The starting design is a 71-residue helical minibinder that lies against the bacterial toxin CcdB mainly through its third helix.

Target sequence: MKQFDLYVNTDSDSHATYPFFVDVQSNLLDGLNSRVVIPIASAQDAKAFPKNLCPLVEIGGWKYALLTHQITTVSVSFLTQKEGSLLLNRTDIISALDFLLTGI

Starting binder sequence: MEEEILEELLRELEEIEKSSKSFEEMRERGKKVAMEYLEEARKMGDEELRDAIRDFMIMWLQGTLVEALSN

Backbone model:
């Protein structure tokens, strides 16, 4: 698994709200048994948040947003269904993470 | 070099945990230390180290860092 890999949320209770997670963990930490991820929701659900905190991404032709302020850790065992990569969104994702850290 | 820097960060975070009187004090002290390490990574131009320092801070604040590193 690599930084910016995109995963389907396989938890049936939360999938409708957060259909995806993006792995943002540094490749220096690939050996750990957990990953730092950002949940991804519909663009409509992120409408109340600044765009530089919750950047928009396109997945399968549909608009979604990263809920960067909800960044969390998950066990690697939850990241089983790779859907693709958000590597092309790297600049926006890193900028959102920088915004989060300076705001806290 | 990155491994040594991260090991030093871990030692500082452990010391903060032992010496802090509240979660709020621990969080504020850890944030200050992390910002220093992030600035050093920025000066080095080392994006992977910057990201690793951020990852450690997220794991630490969520109480998952020890488990993530344990064997």
């Amino acid at each position: 698994m690599k930084q910016f890999d995109l995963y389907v949320n396989t938890d049936s209770d939360s999938h409708a709200t957060y259909p995806f997670f993006v792995d943002v963990q540094s490749n220096l930490l690939d050996g750990l048994n957990s990953r730092v991820v950002i949940p991804i929701a519909s663009a409509q659900d992120a409408k109340a948040f600044p765009k530089n905190l919750c950047p928009l991404v396109e997945i399968g032709g549909w608009k979604y947003a990263l809920l960067t302020h909800q960044i969390t850790t998950v066990s690697v065992s939850f990241l089983t269904q790779k859907e693709g990569s958000l590597l092309l969104n790297r600049t926006d994702i890193i900028s959102a993470l920088d915004f989060l850290l300076t705001g806290i | 070099m990155e491994e040594e820097i991260l090991e030093e960060l871990l030692r500082e975070l452990e010391e903060i945990e032992k010496s802090s009187k509240s979660f709020e004090e621990m969080r504020e002290r850890g944030k200050k230390v992390a910002m220093e390490y992030l600035e050093e990574a920025r000066k080095m131009g080392d994006e992977e180290l910057r990201d690793a320092i951020r990852d450690f801070m997220i794991m630490w604040l969520q109480g998952t860092l020890v488990e993530a590193l344990s064997n």

All structures here are computed, and each outcome reflects an assessment of the modelled interface rather than a measurement.

Along binder helix 3, E48, D51, A52, D55 and F56 follow the target loop spanning Q25 to L29. Binder R54 reaches target L97 and L101, binder I58 and M59 cover target L32, V36 and I71, and binder Q62 hydrogen-bonds to target I71, T72 and T73. Each step makes one or more swaps in the baseline, the best binder so far, and is compared with it.

The first step, F56->L, ranks better. Both side chains rest against target L29 from helix 3, so the contacts alone do not explain the gain, although leucine may fit there more easily than a rigid ring. L56 enters the baseline.

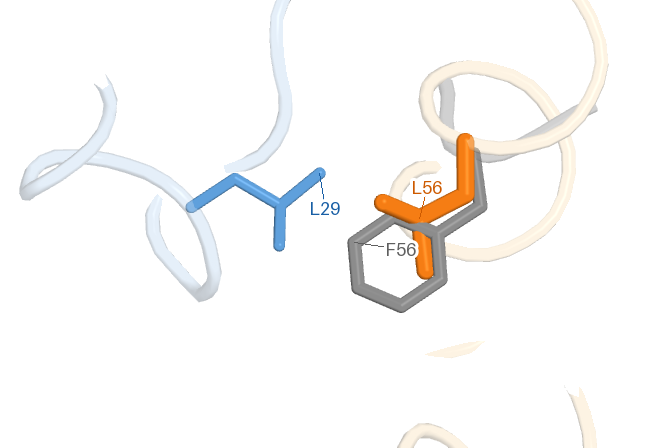
F56->L beside target L29, with the old side chain in gray, the new one in orange and target residues in blue. The close-ups each come from a single predicted structure, whose polar contacts are dashed; the text goes by what most predictions agree on, which may be fewer bonds.

Pairing E48->D with L56->K gives a far poorer predicted binder, which cannot be placed reliably on the target. In the baseline, binder E48 hydrogen-bonds to target S26 and N27, and binder L56 meets target L29. Aspartate shortens the reach of the first, and lysine brings a charge to a nonpolar contact. Either could be responsible, and neither is kept.

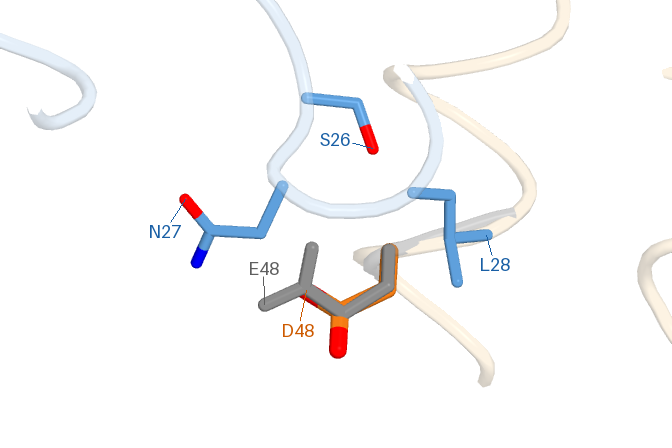
E48->D near target S26, N27 and L28, with the variant superimposed on the baseline pose.

E48->N together with R50->W ranks worse. Binder N48 retains the main-chain bond to target S26 and the contact with L28, but loses the glutamate's side-chain bonds. Nearby on helix 3, R50 only grazes target I94, whereas W50 lies against target L97, D98 and L101. Binder R42 also gains a salt bridge to target D98. The lost bonds may outweigh these additions, though the two swaps cannot be separated, and both are dropped.

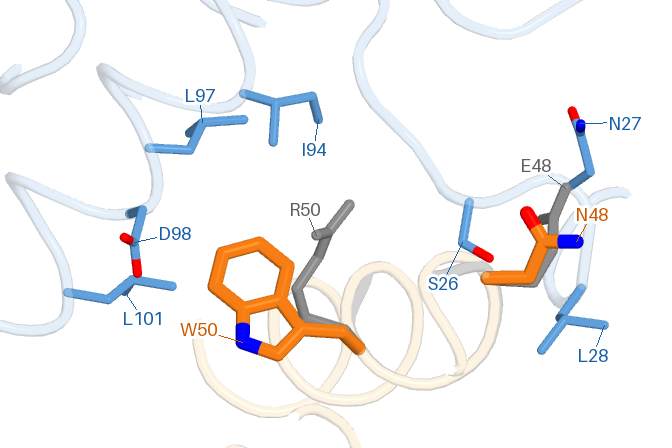
E48->N and R50->W with target S26 to L28, I94, L97, D98 and L101.

A68->S, in helix 4, is predicted to be neutral. A backbone hydrogen bond with target N33 gives way to a bond from the serine to target S34, plausibly an even trade. The baseline keeps alanine.

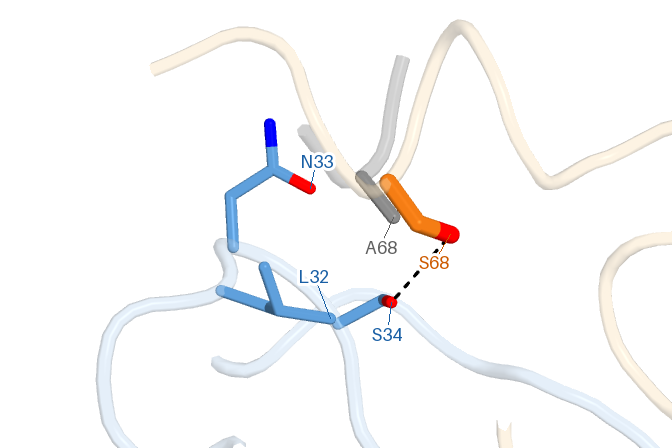
A68->S alongside target L32, N33 and S34.

The combination of E2->L and I58->K ranks far worse, and no dependable binding arrangement emerges. In the baseline, E2 of helix 1 touches target L28, and I58 of helix 3 sits against target I71. Placing a charge at that hydrophobic contact is the likelier cause, but the swap at position 2 may contribute. Both are discarded.

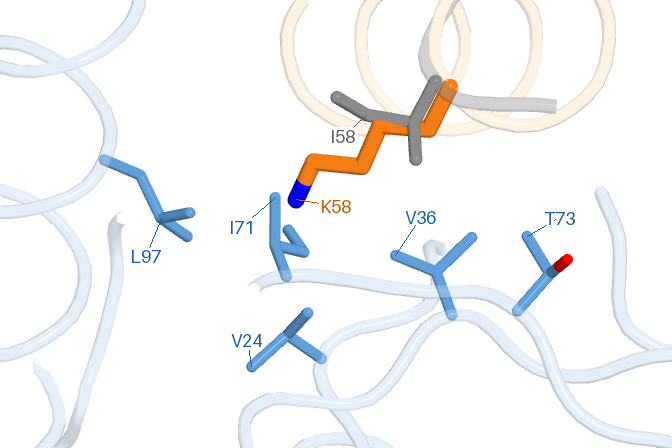
I58->K among target V24, V36, I71, T73 and L97, overlaid on the baseline pose.

On its own, E48->W is predicted to be strongly deleterious. Tryptophan still contacts target N27 and L28, and its main chain still bonds to target S26, but the side-chain hydrogen bonds disappear. As with asparagine, this suggests that covering the loop is a poor substitute for the bonds a long, flexible carboxylate can make. E48 stays.

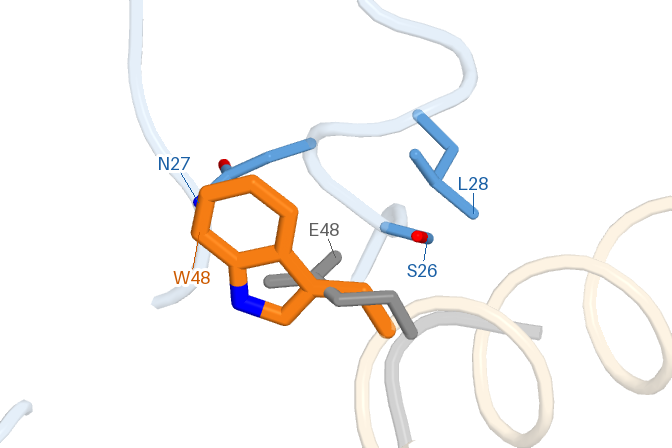
E48->W next to target S26, N27 and L28.

R54->V, in helix 3, yields a poorer predicted binder. Arginine bonds to the backbone of target V24 and lays its long side chain against target L97 and L101, while valine only brushes L101. Binder E48 also loses bonds to target S26 and N27. New salt bridges, from binder R50 to target D98 and binder D51 to target R90, apparently do not compensate, and the swap is dropped.

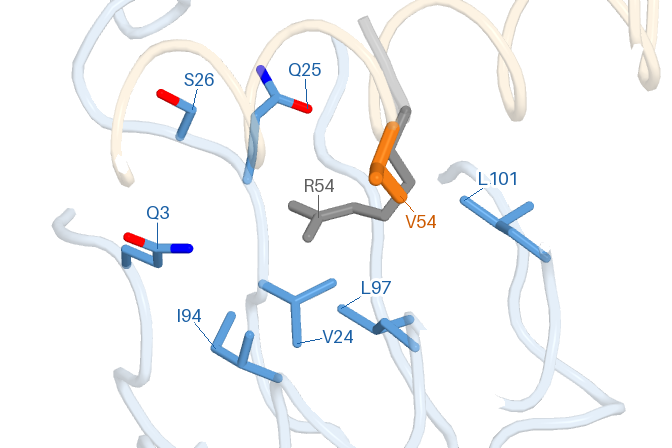
R54->V with target Q3, V24 to S26, I94, L97 and L101.

The next step, R54->L, ranks worse. Leucine preserves the contacts with target L97 and L101, while binder L38 gains a contact with target L101 and binder R50 pairs with target D98. The bond to target V24 is again absent, however, and binder E48 loses the same bonds as before. Hydrophobic contact seems to replace only part of what arginine supplies, and R54 remains.

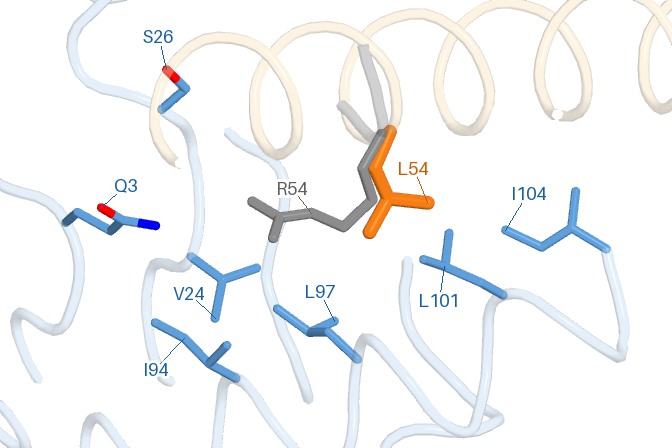
R54->L amid target residues including V24, L97, L101 and I104.

I58->M is predicted to be deleterious. Both residues meet target I71, and at the binder's C terminus a backbone bond from S70 to target N33 is replaced by a contact from binder N71. These small changes offer no clear explanation, though branched isoleucine may fill the site better than flexible methionine. The baseline is unchanged.

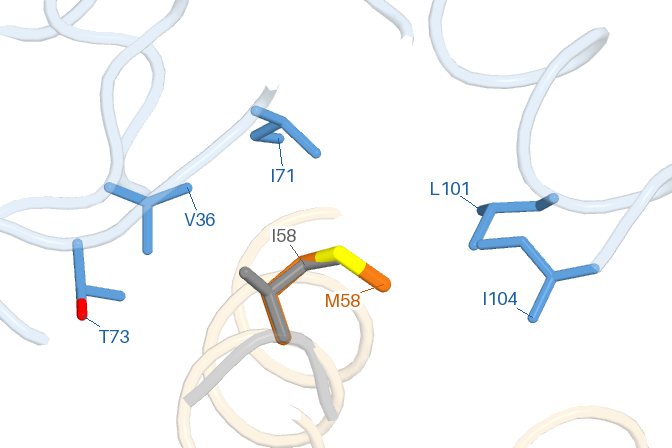
I58->M facing target V36, I71, T73, L101 and I104.

With L56->F and Q62->L together, the design ranks far worse and its position on the target becomes uncertain. The first swap undoes the earlier gain beside target L29. The second, at the end of helix 3, removes an amide that bonds to the backbone of target I71 and T73 and to the side chains of T72 and T73. This step cannot apportion the loss between them, and the pair is rejected.

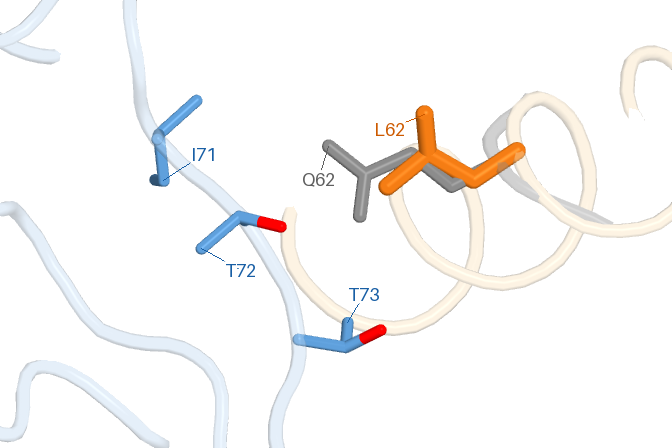
Q62->L near target I71, T72 and T73, with the variant placed in the baseline pose.

L49->M combined with D55->H makes a much poorer predicted binder, with no trustworthy model of the complex. Binder L49 only skims target L28, but binder D55 nestles among target Q25, L29 and V36 and bonds to the backbone of S26. A bulky ring at that enclosed position is the more plausible culprit, although it is not tested alone. Neither swap is retained.

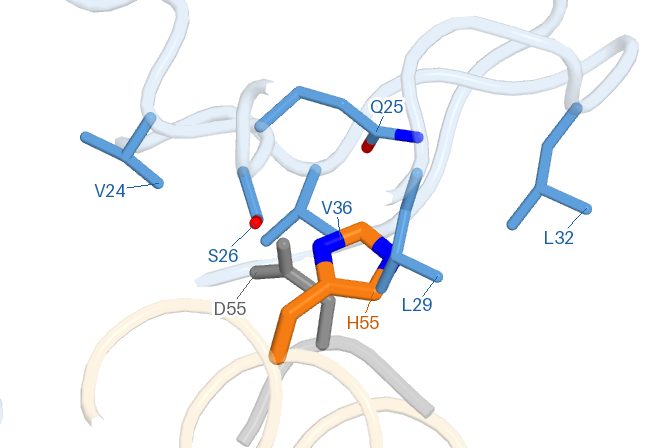
D55->H with target V24 to S26, L29, L32 and V36.

A52->Q ranks far worse and leaves the binding geometry unresolved. In the baseline, the alanine methyl group sits against target L28 and L29. Glutamine is longer and polar, and probably prevents helix 3 from approaching the loop as closely. Alanine is kept.

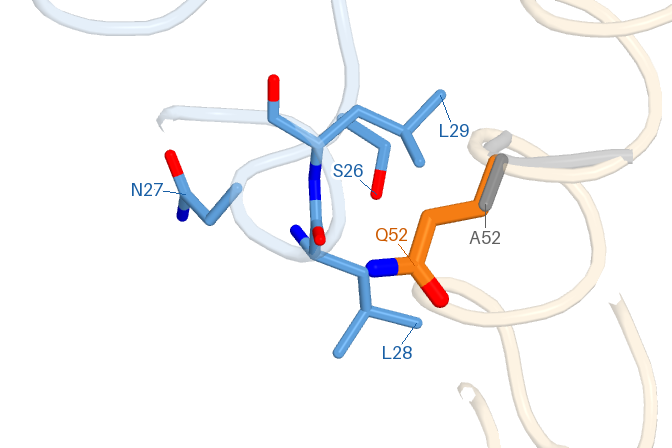
A52->Q beside target S26 to L29, superimposed on the baseline pose.

Q62->L paired with V66->K is predicted to be beneficial. Binder L62 gives up the glutamine's hydrogen bonds but stays against target T72, whose methyl group could suit a nonpolar partner. Position 66, in helix 4, makes no persistent target contact as either valine or lysine. The contacts do not explain the gain, and neither swap can be credited alone. Since L62 also appears in the unfavorable variant carrying F56 and V66, its effect may depend on its neighbors. L62 and K66 both join the baseline.

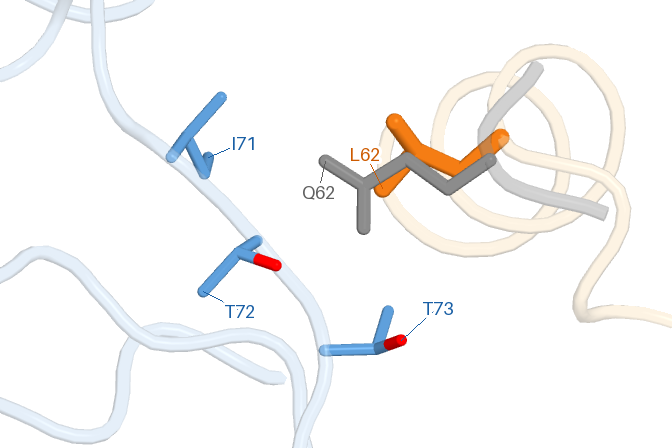
Q62->L with target I71, T72 and T73.

D55->T ranks about the same. Threonine keeps the bond to the backbone of target S26 and the contacts with Q25 and L29, though not V36. Binder K31 and M35 gain contact with target T102, and binder R54 pairs with target D98, while binder E2, E48 and A52 each lose a contact with the target loop. A compact hydrogen-bonding group may thus matter more here than charge. The baseline retains D55.

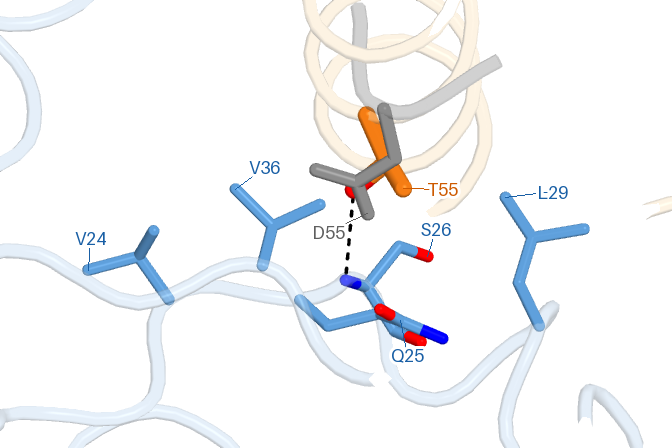
D55->T among target V24 to S26, L29 and V36.

R54->A is a far poorer predicted binder. Alanine loses the bond to target V24 and the contact with L97, and scarcely reaches L101. Salt bridges from binder E47 and D51 to target R90 do not rescue it. Together with the valine and leucine results, this suggests that both the length and the polar tip of arginine are useful, and it stays in place.

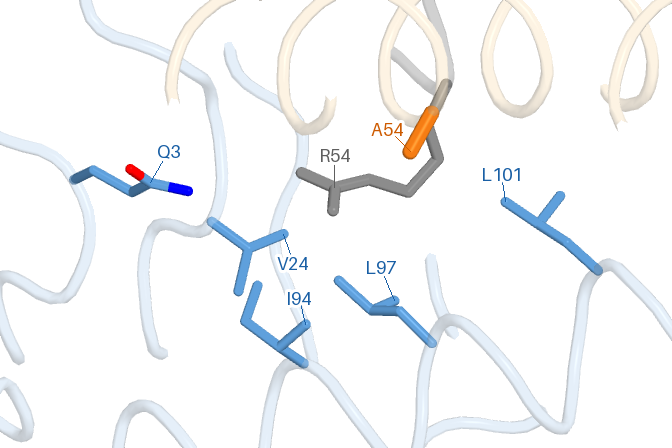
R54->A with target Q3, V24, I94, L97 and L101.

L38->M, in helix 2, ranks better. Leucine makes only marginal contact with target L101, and methionine has no consistent target partner, so direct contacts do not account for the result. An effect on packing between the binder's helices is possible. M38 is carried forward.

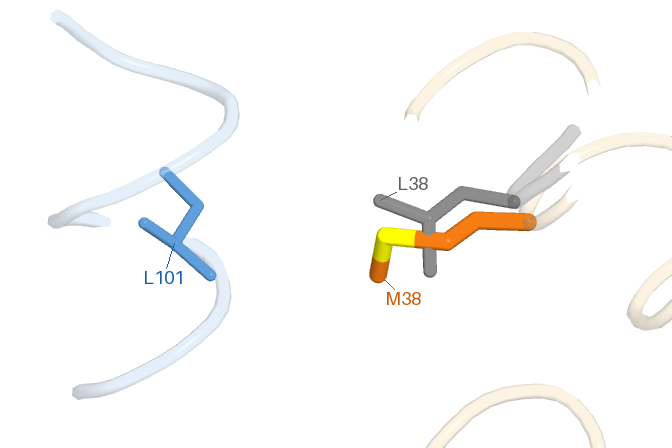
L38->M shown with target L101.

The best design overall carries L38->M, F56->L, Q62->L and V66->K. It ranks far better than the starting design, and its interface is predicted with confidence.

Final binder sequence: MEEEILEELLRELEEIEKSSKSFEEMRERGKKVAMEYMEEARKMGDEELRDAIRDLMIMWLLGTLKEALSN

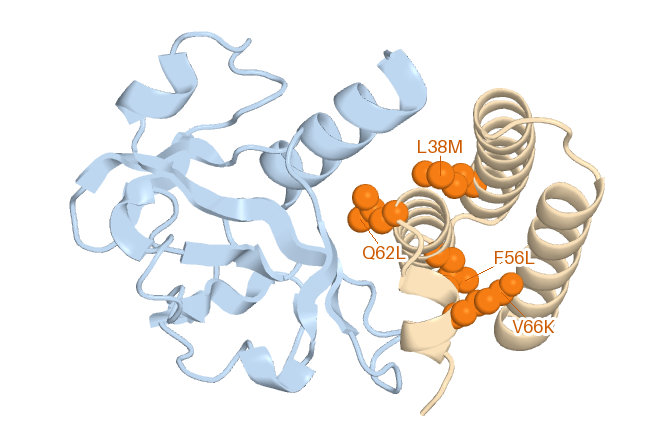
The final complex, with the target in pale blue, the binder in pale orange and side chains that differ from the start as orange spheres.

For CcdB, the predictions favor a helix that runs close to the target's Q25 to L29 loop and covers the adjoining hydrophobic surface. On the binder, this means a small alanine at 52, leucine at 56 against target L29, and isoleucine at 58 against target V36 and I71, supported by the untested M59. The preferred polar residues are glutamate at 48, a compact hydrogen-bonding residue such as aspartate or threonine at 55, and arginine at 54 reaching target L97 and L101. E48 and R54 outperform every replacement tried, although their side-chain hydrogen bonds are absent from the final model, so those bonds may not be the whole reason. Leucine at 62 is favored in the company of L56 and K66, and methionine at 38 helps without a lasting target contact. The predictions argue against shortening R54 or putting bulk at 48 or 52 and, less certainly because the swaps came in pairs, against lysine at 56 or 58 and histidine at 55.